How does a small helical protein hold on to a surface made largely of phenylalanine and leucine? Such side chains offer no hydrogen bonds, so recognition depends heavily on matching their shape and shielding them from water. That was the problem posed by this site on an archaeal DUF192 domain-containing protein.

The target sequence: MKLKINNEFYEFTLCNTFFSKFKGLMFSKKKNLLFSFPVKTKPLIHMFFVFYPITIITLDESYRILEYKYIYPFQLFLPKYKVKYILEIPKKIEANKVFFIDKAY

The starting design, a 68-residue minibinder: NKKSIIEKMERFIKMFLKMLKQIEDVYEKVKDDDDDDDEETIEQLKALLRFIIDYFLKVAKEFLEELQ

The predicted pose of the binder on its target:
Amino acid sequence: MKLKINNEFYEFTLCNTFFSKFKGLMFSKKKNLLFSFPVKTKPLIHMFFVFYPITIITLDESYRILEYKYIYPFQLFLPKYKVKYILEIPKKIEANKVFFIDKAY
Amino acid sequence: NKKSIIEKMERFIKMFLKMLKQIEDVYEKVKDDDDDDDEETIEQLKALLRFIIDYFLKVAKEFLEELQ
């Protein structure tokens, strides 16, 4: 699944089940994750057993950025707003816009 | 060797305590809020706590077996 962030293409693995969202990057090598929720919610984001920092980008149903945060191993993050999507990227990036290339999400 | 096993256990305990502190801090932020979103957050905290306790017990049993 490809997204365009600041004119660069990024490959993402879709997490749309409870288990894939709970597992996330736990005990995993670095990869980009896209979390998709059927309706907007305030999920508790955890970094338990993730051994590298990641960039979190939360998005609304219109793909607009709600929050941007760089978080470290063993931290918890509670979003301020209900989110439709979450991007987890294991590198420090700055993002002004996100474009979904494959709209069959 | 038994000294190496104990050192690994100590590092694991420190990681477990760090995760417990994170859970406690979120709970303290949301426990006095009457919002339905906070009730869902508390349920998510409970699920996360259950997972790390189960994992800790599993690892602790493995250390005991290595000490035998």

All structures and outcomes here were computed, with predicted complexes judged at their interface, and none was measured. The binder began with two helices laid around the target's Phe48 and Phe49. Each candidate was built on the best design so far, which we will call the template.

## Positions 18 and 47

The first candidate had histidine in place of Lys18 and phenylalanine in place of Ala47, and the predicted consequence for complex formation was a gain. On the first helix, His18 kept lysine's contact with the target's Phe74 and added a hydrogen bond to its backbone. On the second, where alanine had made no lasting contact, Phe47 reached the target's Phe18 and Phe22. Either change could have helped, and both entered the template.

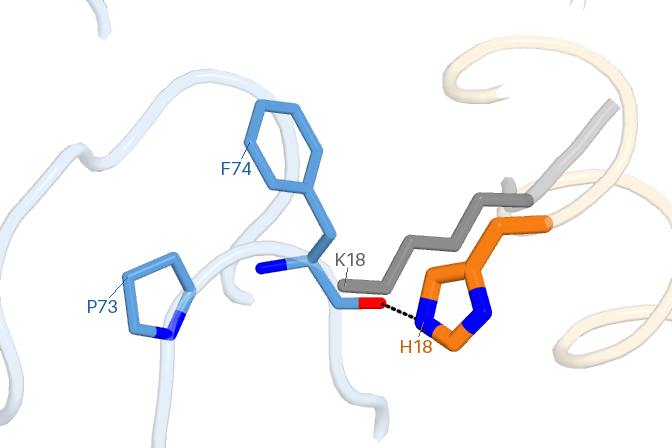
Histidine (orange) in place of Lys18 (gray), with the target's Pro73 and Phe74 in blue. Here and below, any dashes link polar atoms that lie close in one sampled model; the text goes by what most predictions agree on, which may be fewer bonds.

## Positions 22 and 30

With arginine in place of Gln22 and alanine in place of Val30, the binder was predicted to engage the target about as strongly as the template did. Arg22 still lay against the target's Phe48 and Leu76 but lacked glutamine's hydrogen bond to the Leu76 backbone, suggesting that bond was dispensable. Ala30 gave up only a glancing contact with the target's Leu78. Neither change was kept.

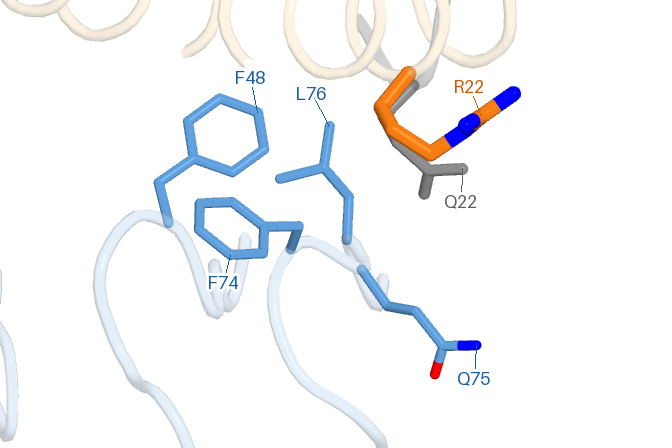
Arginine in place of Gln22, near the target's Phe48, Phe74 and Leu76.

## Positions 19 and 37

Valine in place of Met19, with serine in place of Asp37, likely made a far poorer binder than the template. Methionine had spanned the target's Phe48, Phe49 and Phe74; the shorter valine missed Phe49, as did the binder's Met15 now. Ser37 stayed against the target's Lys42. Thinner coverage of the aromatic cluster was a plausible cause, and the template stood.

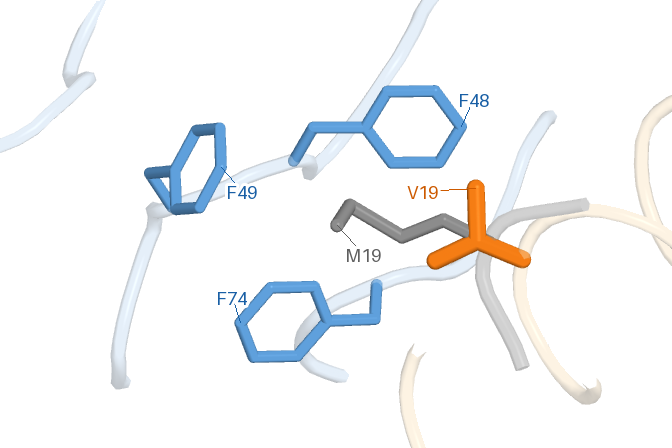
Valine in place of Met19, beside the target's Phe48, Phe49 and Phe74.

## Positions 22 and 47

The binder bearing aspartate in place of Gln22 and tryptophan in place of Phe47 underperformed the template in the predictions and was set aside. Trp47 kept the target's Phe18 and Phe22 and added Phe19. Asp22, however, only grazed the target's Phe48, Phe74 and Leu76. A short, charged side chain probably suited that oily patch badly, though the tryptophan may have shared the blame.

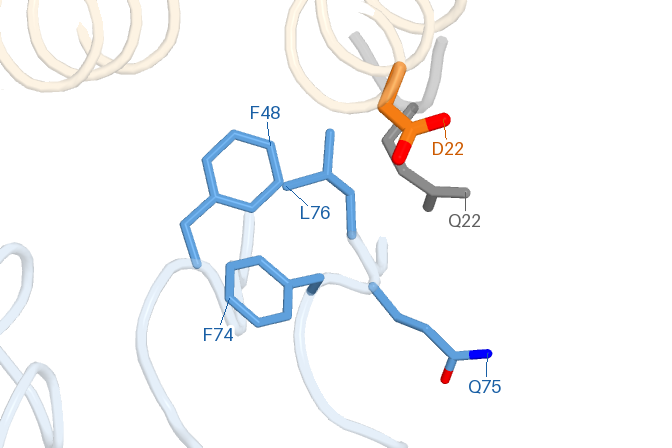
Aspartate in place of Gln22, near the target's Phe48, Phe74 and Leu76.

## Positions 48 and 55

Next came arginine in place of Leu48 and glutamine in place of Tyr55, and the computed result was a large loss. On the target, the leucine had nestled against Phe22, His46 and Phe48, and the tyrosine against Phe27 and Phe49. This candidate could not be placed reliably, so its contacts were unknown. Putting charged and polar groups into hydrophobic seats was presumably costly, and both changes were dropped.

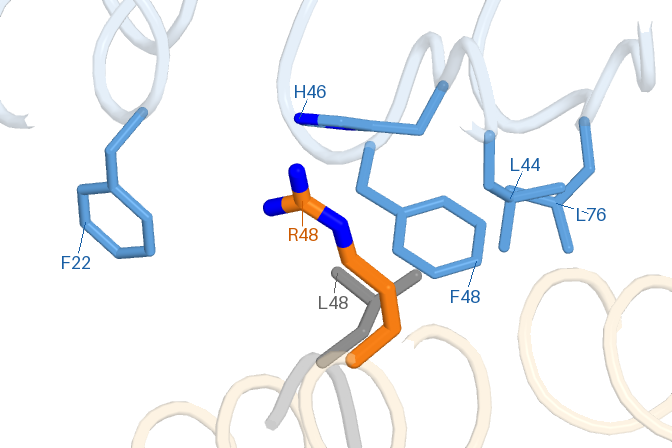
Arginine in place of Leu48, with the target's Phe22, His46 and Phe48.

## Positions 22 and 26

The variant with alanine in place of Gln22 and tyrosine in place of Val26 was predicted to engage the target less strongly than the template did. Ala22 still touched the target's Phe48 and Leu76, without the hydrogen bond. Tyr26 extended valine's contact with Leu76 to the target's Leu44 and Leu78, and the binder's Asp35 gained a salt bridge to the target's Lys42. These contacts did not explain the decline, and the template stayed.

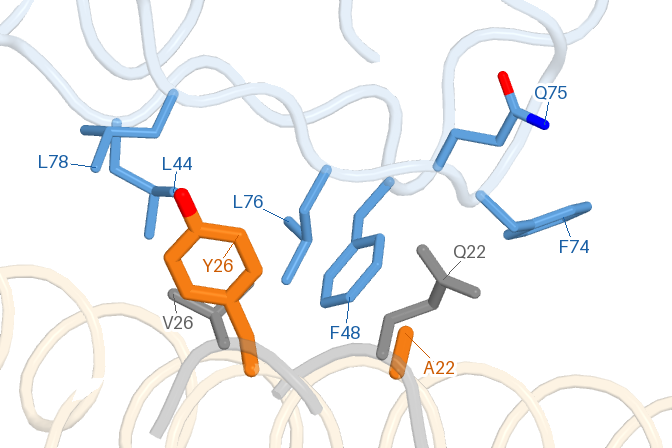
Alanine in place of Gln22 and tyrosine in place of Val26, near the target's Leu44, Phe48, Leu76 and Leu78.

## Positions 22 and 26 again

Threonine in place of Gln22, with methionine in place of Val26, likely made a better binder than the template. The partners matched the previous candidate's: Thr22 met the target's Phe48 and Leu76, the binder's Met26 met all three leucines, and the Asp35 salt bridge appeared. Perhaps flexible methionine fitted the leucines better than a rigid ring, or threonine filled its space better than alanine. This became the template.

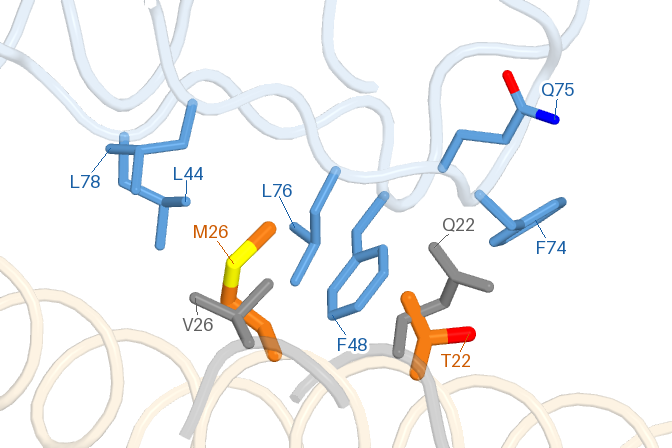
Threonine in place of Gln22 and methionine in place of Val26, near the target's Leu44, Phe48, Leu76 and Leu78.

## Positions 8 and 36

The binder bearing alanine in place of Lys8 and glutamate in place of Asp36 was predicted to perform like the template. Neither position, on the first helix and in the loop respectively, held on to the target before or after. The changes were not kept.

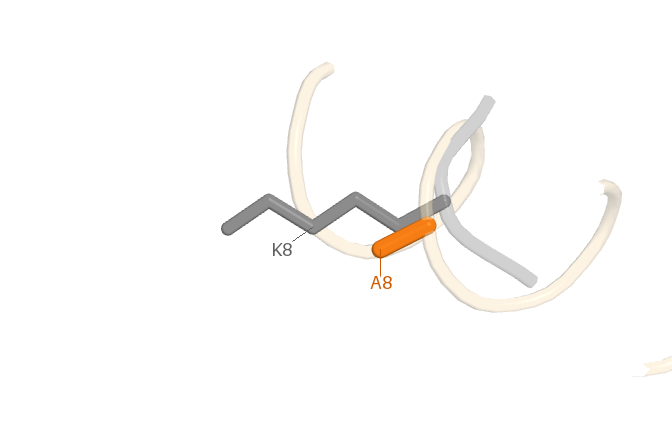
Alanine in place of Lys8, with no target residue close enough to show.

## Positions 18 and 37

Leucine in place of His18, with asparagine in place of Asp37, made no real difference to predicted complex formation. Histidine by now only brushed the target's Phe74, while leucine rested against it. Asn37 traded a salt bridge with the target's Lys42 for a hydrogen bond to its backbone, perhaps a fair exchange. The template was retained.

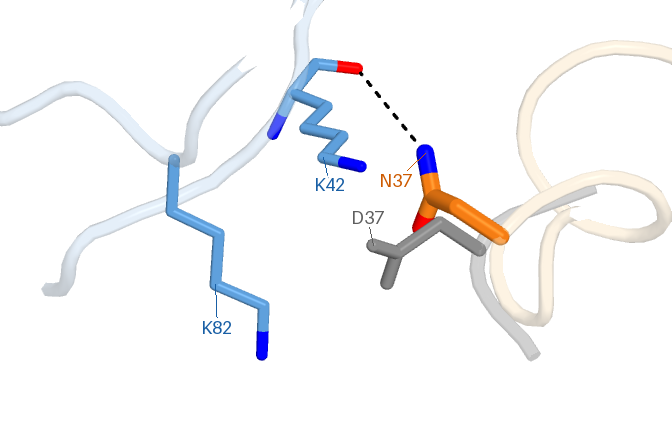
Asparagine in place of Asp37, near the target's Lys42 and Lys82.

## Positions 30 and 48

With isoleucine in place of Val30 and alanine in place of Leu48, the binder was predicted to engage the target far less strongly than the template did. Ile30 lost only a marginal contact. Ala48, though, lost the target's His46 and scarcely reached its Phe22 and Phe48, probably leaving a hollow mid-interface. New contacts from the first helix to the target's Phe74 and Gln75 did not rescue the candidate, which was discarded.

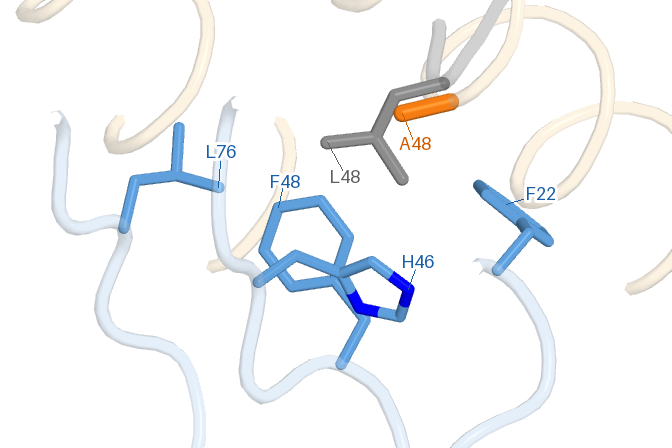
Alanine in place of Leu48, facing the target's Phe22, His46 and Phe48.

## Positions 37 and 47

Leucine in place of Asp37, with glutamine in place of Phe47, likely gave a poorer binder than the template. Leu37 touched the target's Lys42 and Lys82, but the salt bridges from binder positions 35 and 37 vanished. Gln47 merely skimmed the target's Phe18 and Phe22. Lost charge pairing or lost aromatic packing could have been responsible, and neither change survived.

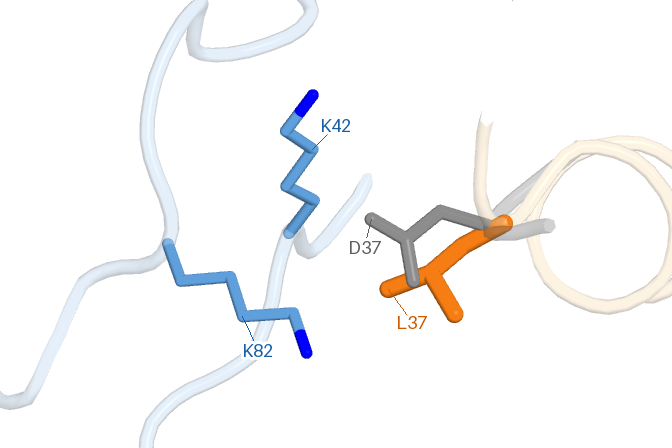
Leucine in place of Asp37, beside the target's Lys42 and Lys82.

## Positions 37 and 52

The binder bearing lysine in place of Asp37 and methionine in place of Ile52 was predicted to underperform the template. Met52 kept the target's Phe48 and added Phe49. Lys37, however, lost hold of the target's Lys42, and the Asp35 salt bridge went too. Repulsion between like charges was a reasonable suspect, and the template stood.

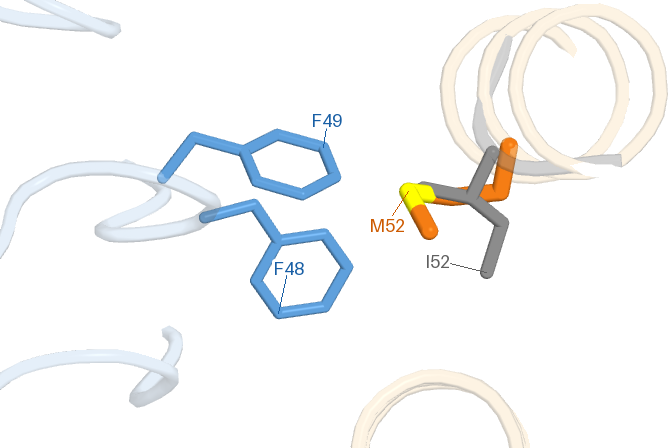
Methionine in place of Ile52, against the target's Phe48 and Phe49.

## Positions 47 and 51

For leucine in place of Phe47 and glutamine in place of Phe51, the predicted consequence was a large loss. Leu47 kept the target's Phe18 but not Phe22, while Gln51 kept Phe22 but lost the target's Met26 and Phe49. The binder's Met26 and Leu48 also shed contacts, suggesting that removing both rings unsettled the wider interface. The candidate went no further.

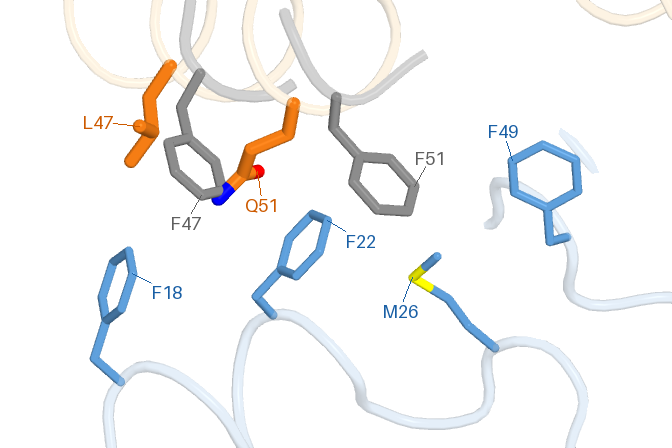
Leucine in place of Phe47 and glutamine in place of Phe51, with the target's Phe18, Phe22, Met26 and Phe49.

## Positions 15 and 51

The variant with leucine in place of Met15 and tryptophan in place of Phe51 was predicted to engage the target more strongly than the template did. Leu15 kept the target's Phe74 but released Phe49. Trp51 met the same target residues as phenylalanine had, Phe22, Met26 and Phe49, and its broader ring may have covered them more fully. Both changes entered the template.

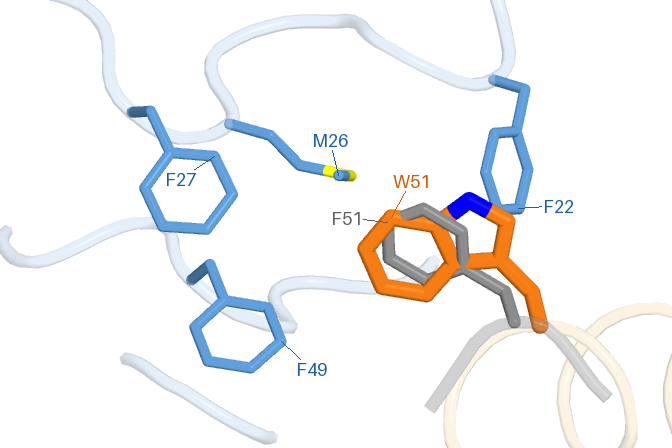
Tryptophan in place of Phe51, among the target's Phe22, Met26, Phe27 and Phe49.

## Positions 6 and 51

Arginine in place of Ile6, with phenylalanine in place of Trp51, likely made a poorer binder than the template. Position 6 had no lasting target contact either way, and the smaller ring at 51 kept the same partners. This pointed to the tryptophan's size as useful, although an indirect effect of Arg6 remained possible. The template was unchanged.

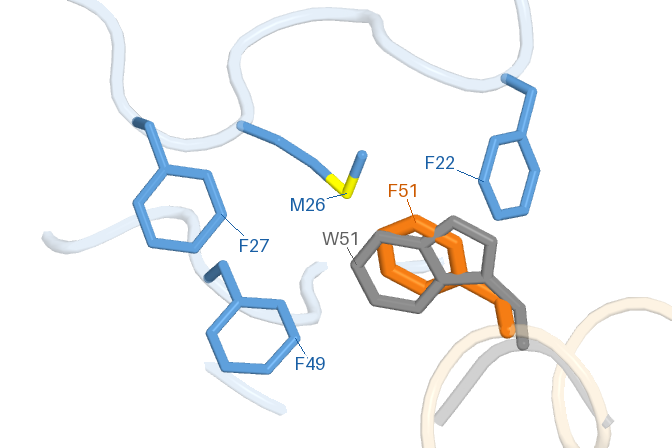
Phenylalanine in place of Trp51, among the target's Phe22, Met26, Phe27 and Phe49.

## Positions 4 and 58

The binder bearing lysine in place of Ser4 and alanine in place of Lys58 performed like the template in the predictions. This moved a positive charge from one helix to the other, between positions that never settled against the target. Neither change was adopted.

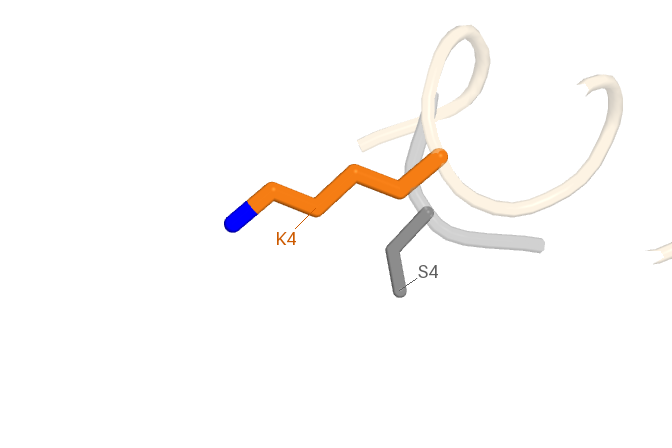
Lysine in place of Ser4, with no target residue nearby.

## Positions 60 and 67

Lysine in place of Ala60, with isoleucine in place of Leu67, left predicted complex formation about the same. Both sat late in the second helix, outside the interface before and after, and the template stayed.

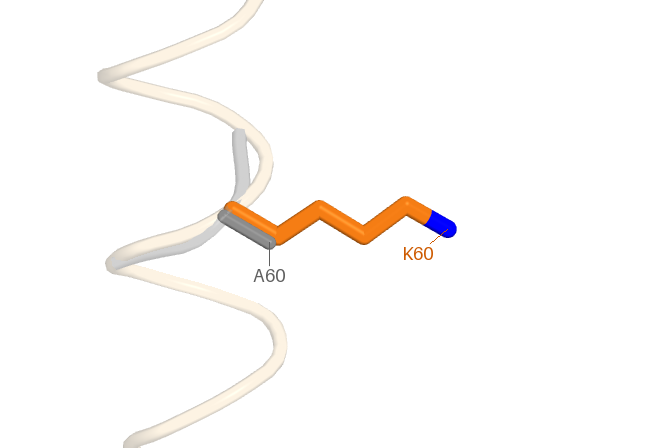
Lysine in place of Ala60, with no target residue in range.

## Positions 11 and 21

With leucine in place of Arg11 and arginine in place of Lys21, the binder was predicted to engage the target about as strongly as the template did. Neither first-helix position made a persistent target contact with either side chain, and the changes were left out.

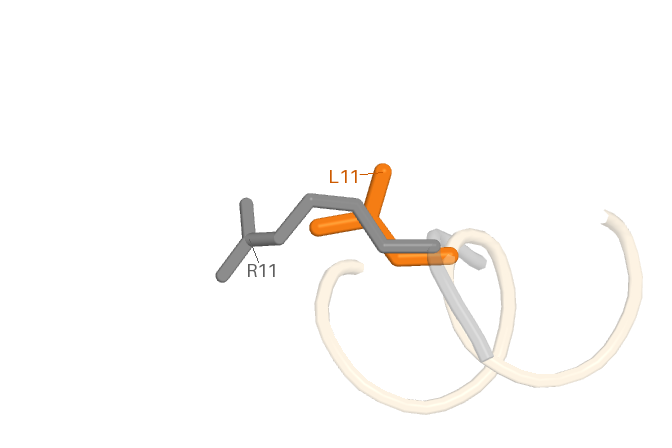
Leucine in place of Arg11, with no target residue close by.

## What the target favored

The best design carried Leu15, His18, Thr22, Met26, Phe47 and Trp51. It was predicted to be a far better binder than the starting design, with a confidently modelled interface.

Its sequence: NKKSIIEKMERFIKLFLHMLKTIEDMYEKVKDDDDDDDEETIEQLKFLLRWIIDYFLKVAKEFLEELQ

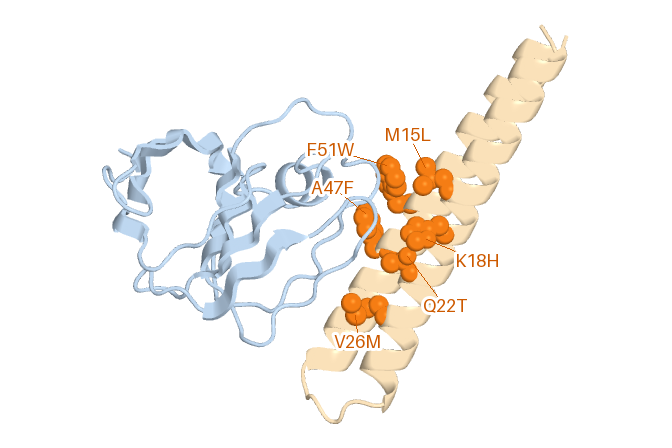
The final complex, with the target pale blue, the binder pale orange and the changed side chains as orange spheres.

Because changes came in pairs, the lessons about single positions were inferences. On the binder's second helix, the predictions favored leucine at 48 against the target's Phe22, His46 and Phe48, flanked by aromatic rings: phenylalanine at 47, tryptophan at 51 and tyrosine at 55. Together these covered a hydrophobic face running from the target's Phe18 to its Phe27 and Phe49.

On the first helix, they favored a long nonpolar side chain at 19 across the target's Phe48, Phe49 and Phe74, and threonine at 22 paired with methionine at 26 over the target's leucines. At the edge, they favored aspartates at 35 and 37 facing the target's Lys42, with asparagine apparently tolerated at 37.

Changes away from the interface brought no predicted gain, and touching more target residues was no guarantee of one. The predictions argued against aspartate at 22, a positive charge at 37, and above all smaller or more polar side chains at the binder's hydrophobic positions 19, 47, 48, 51 and 55.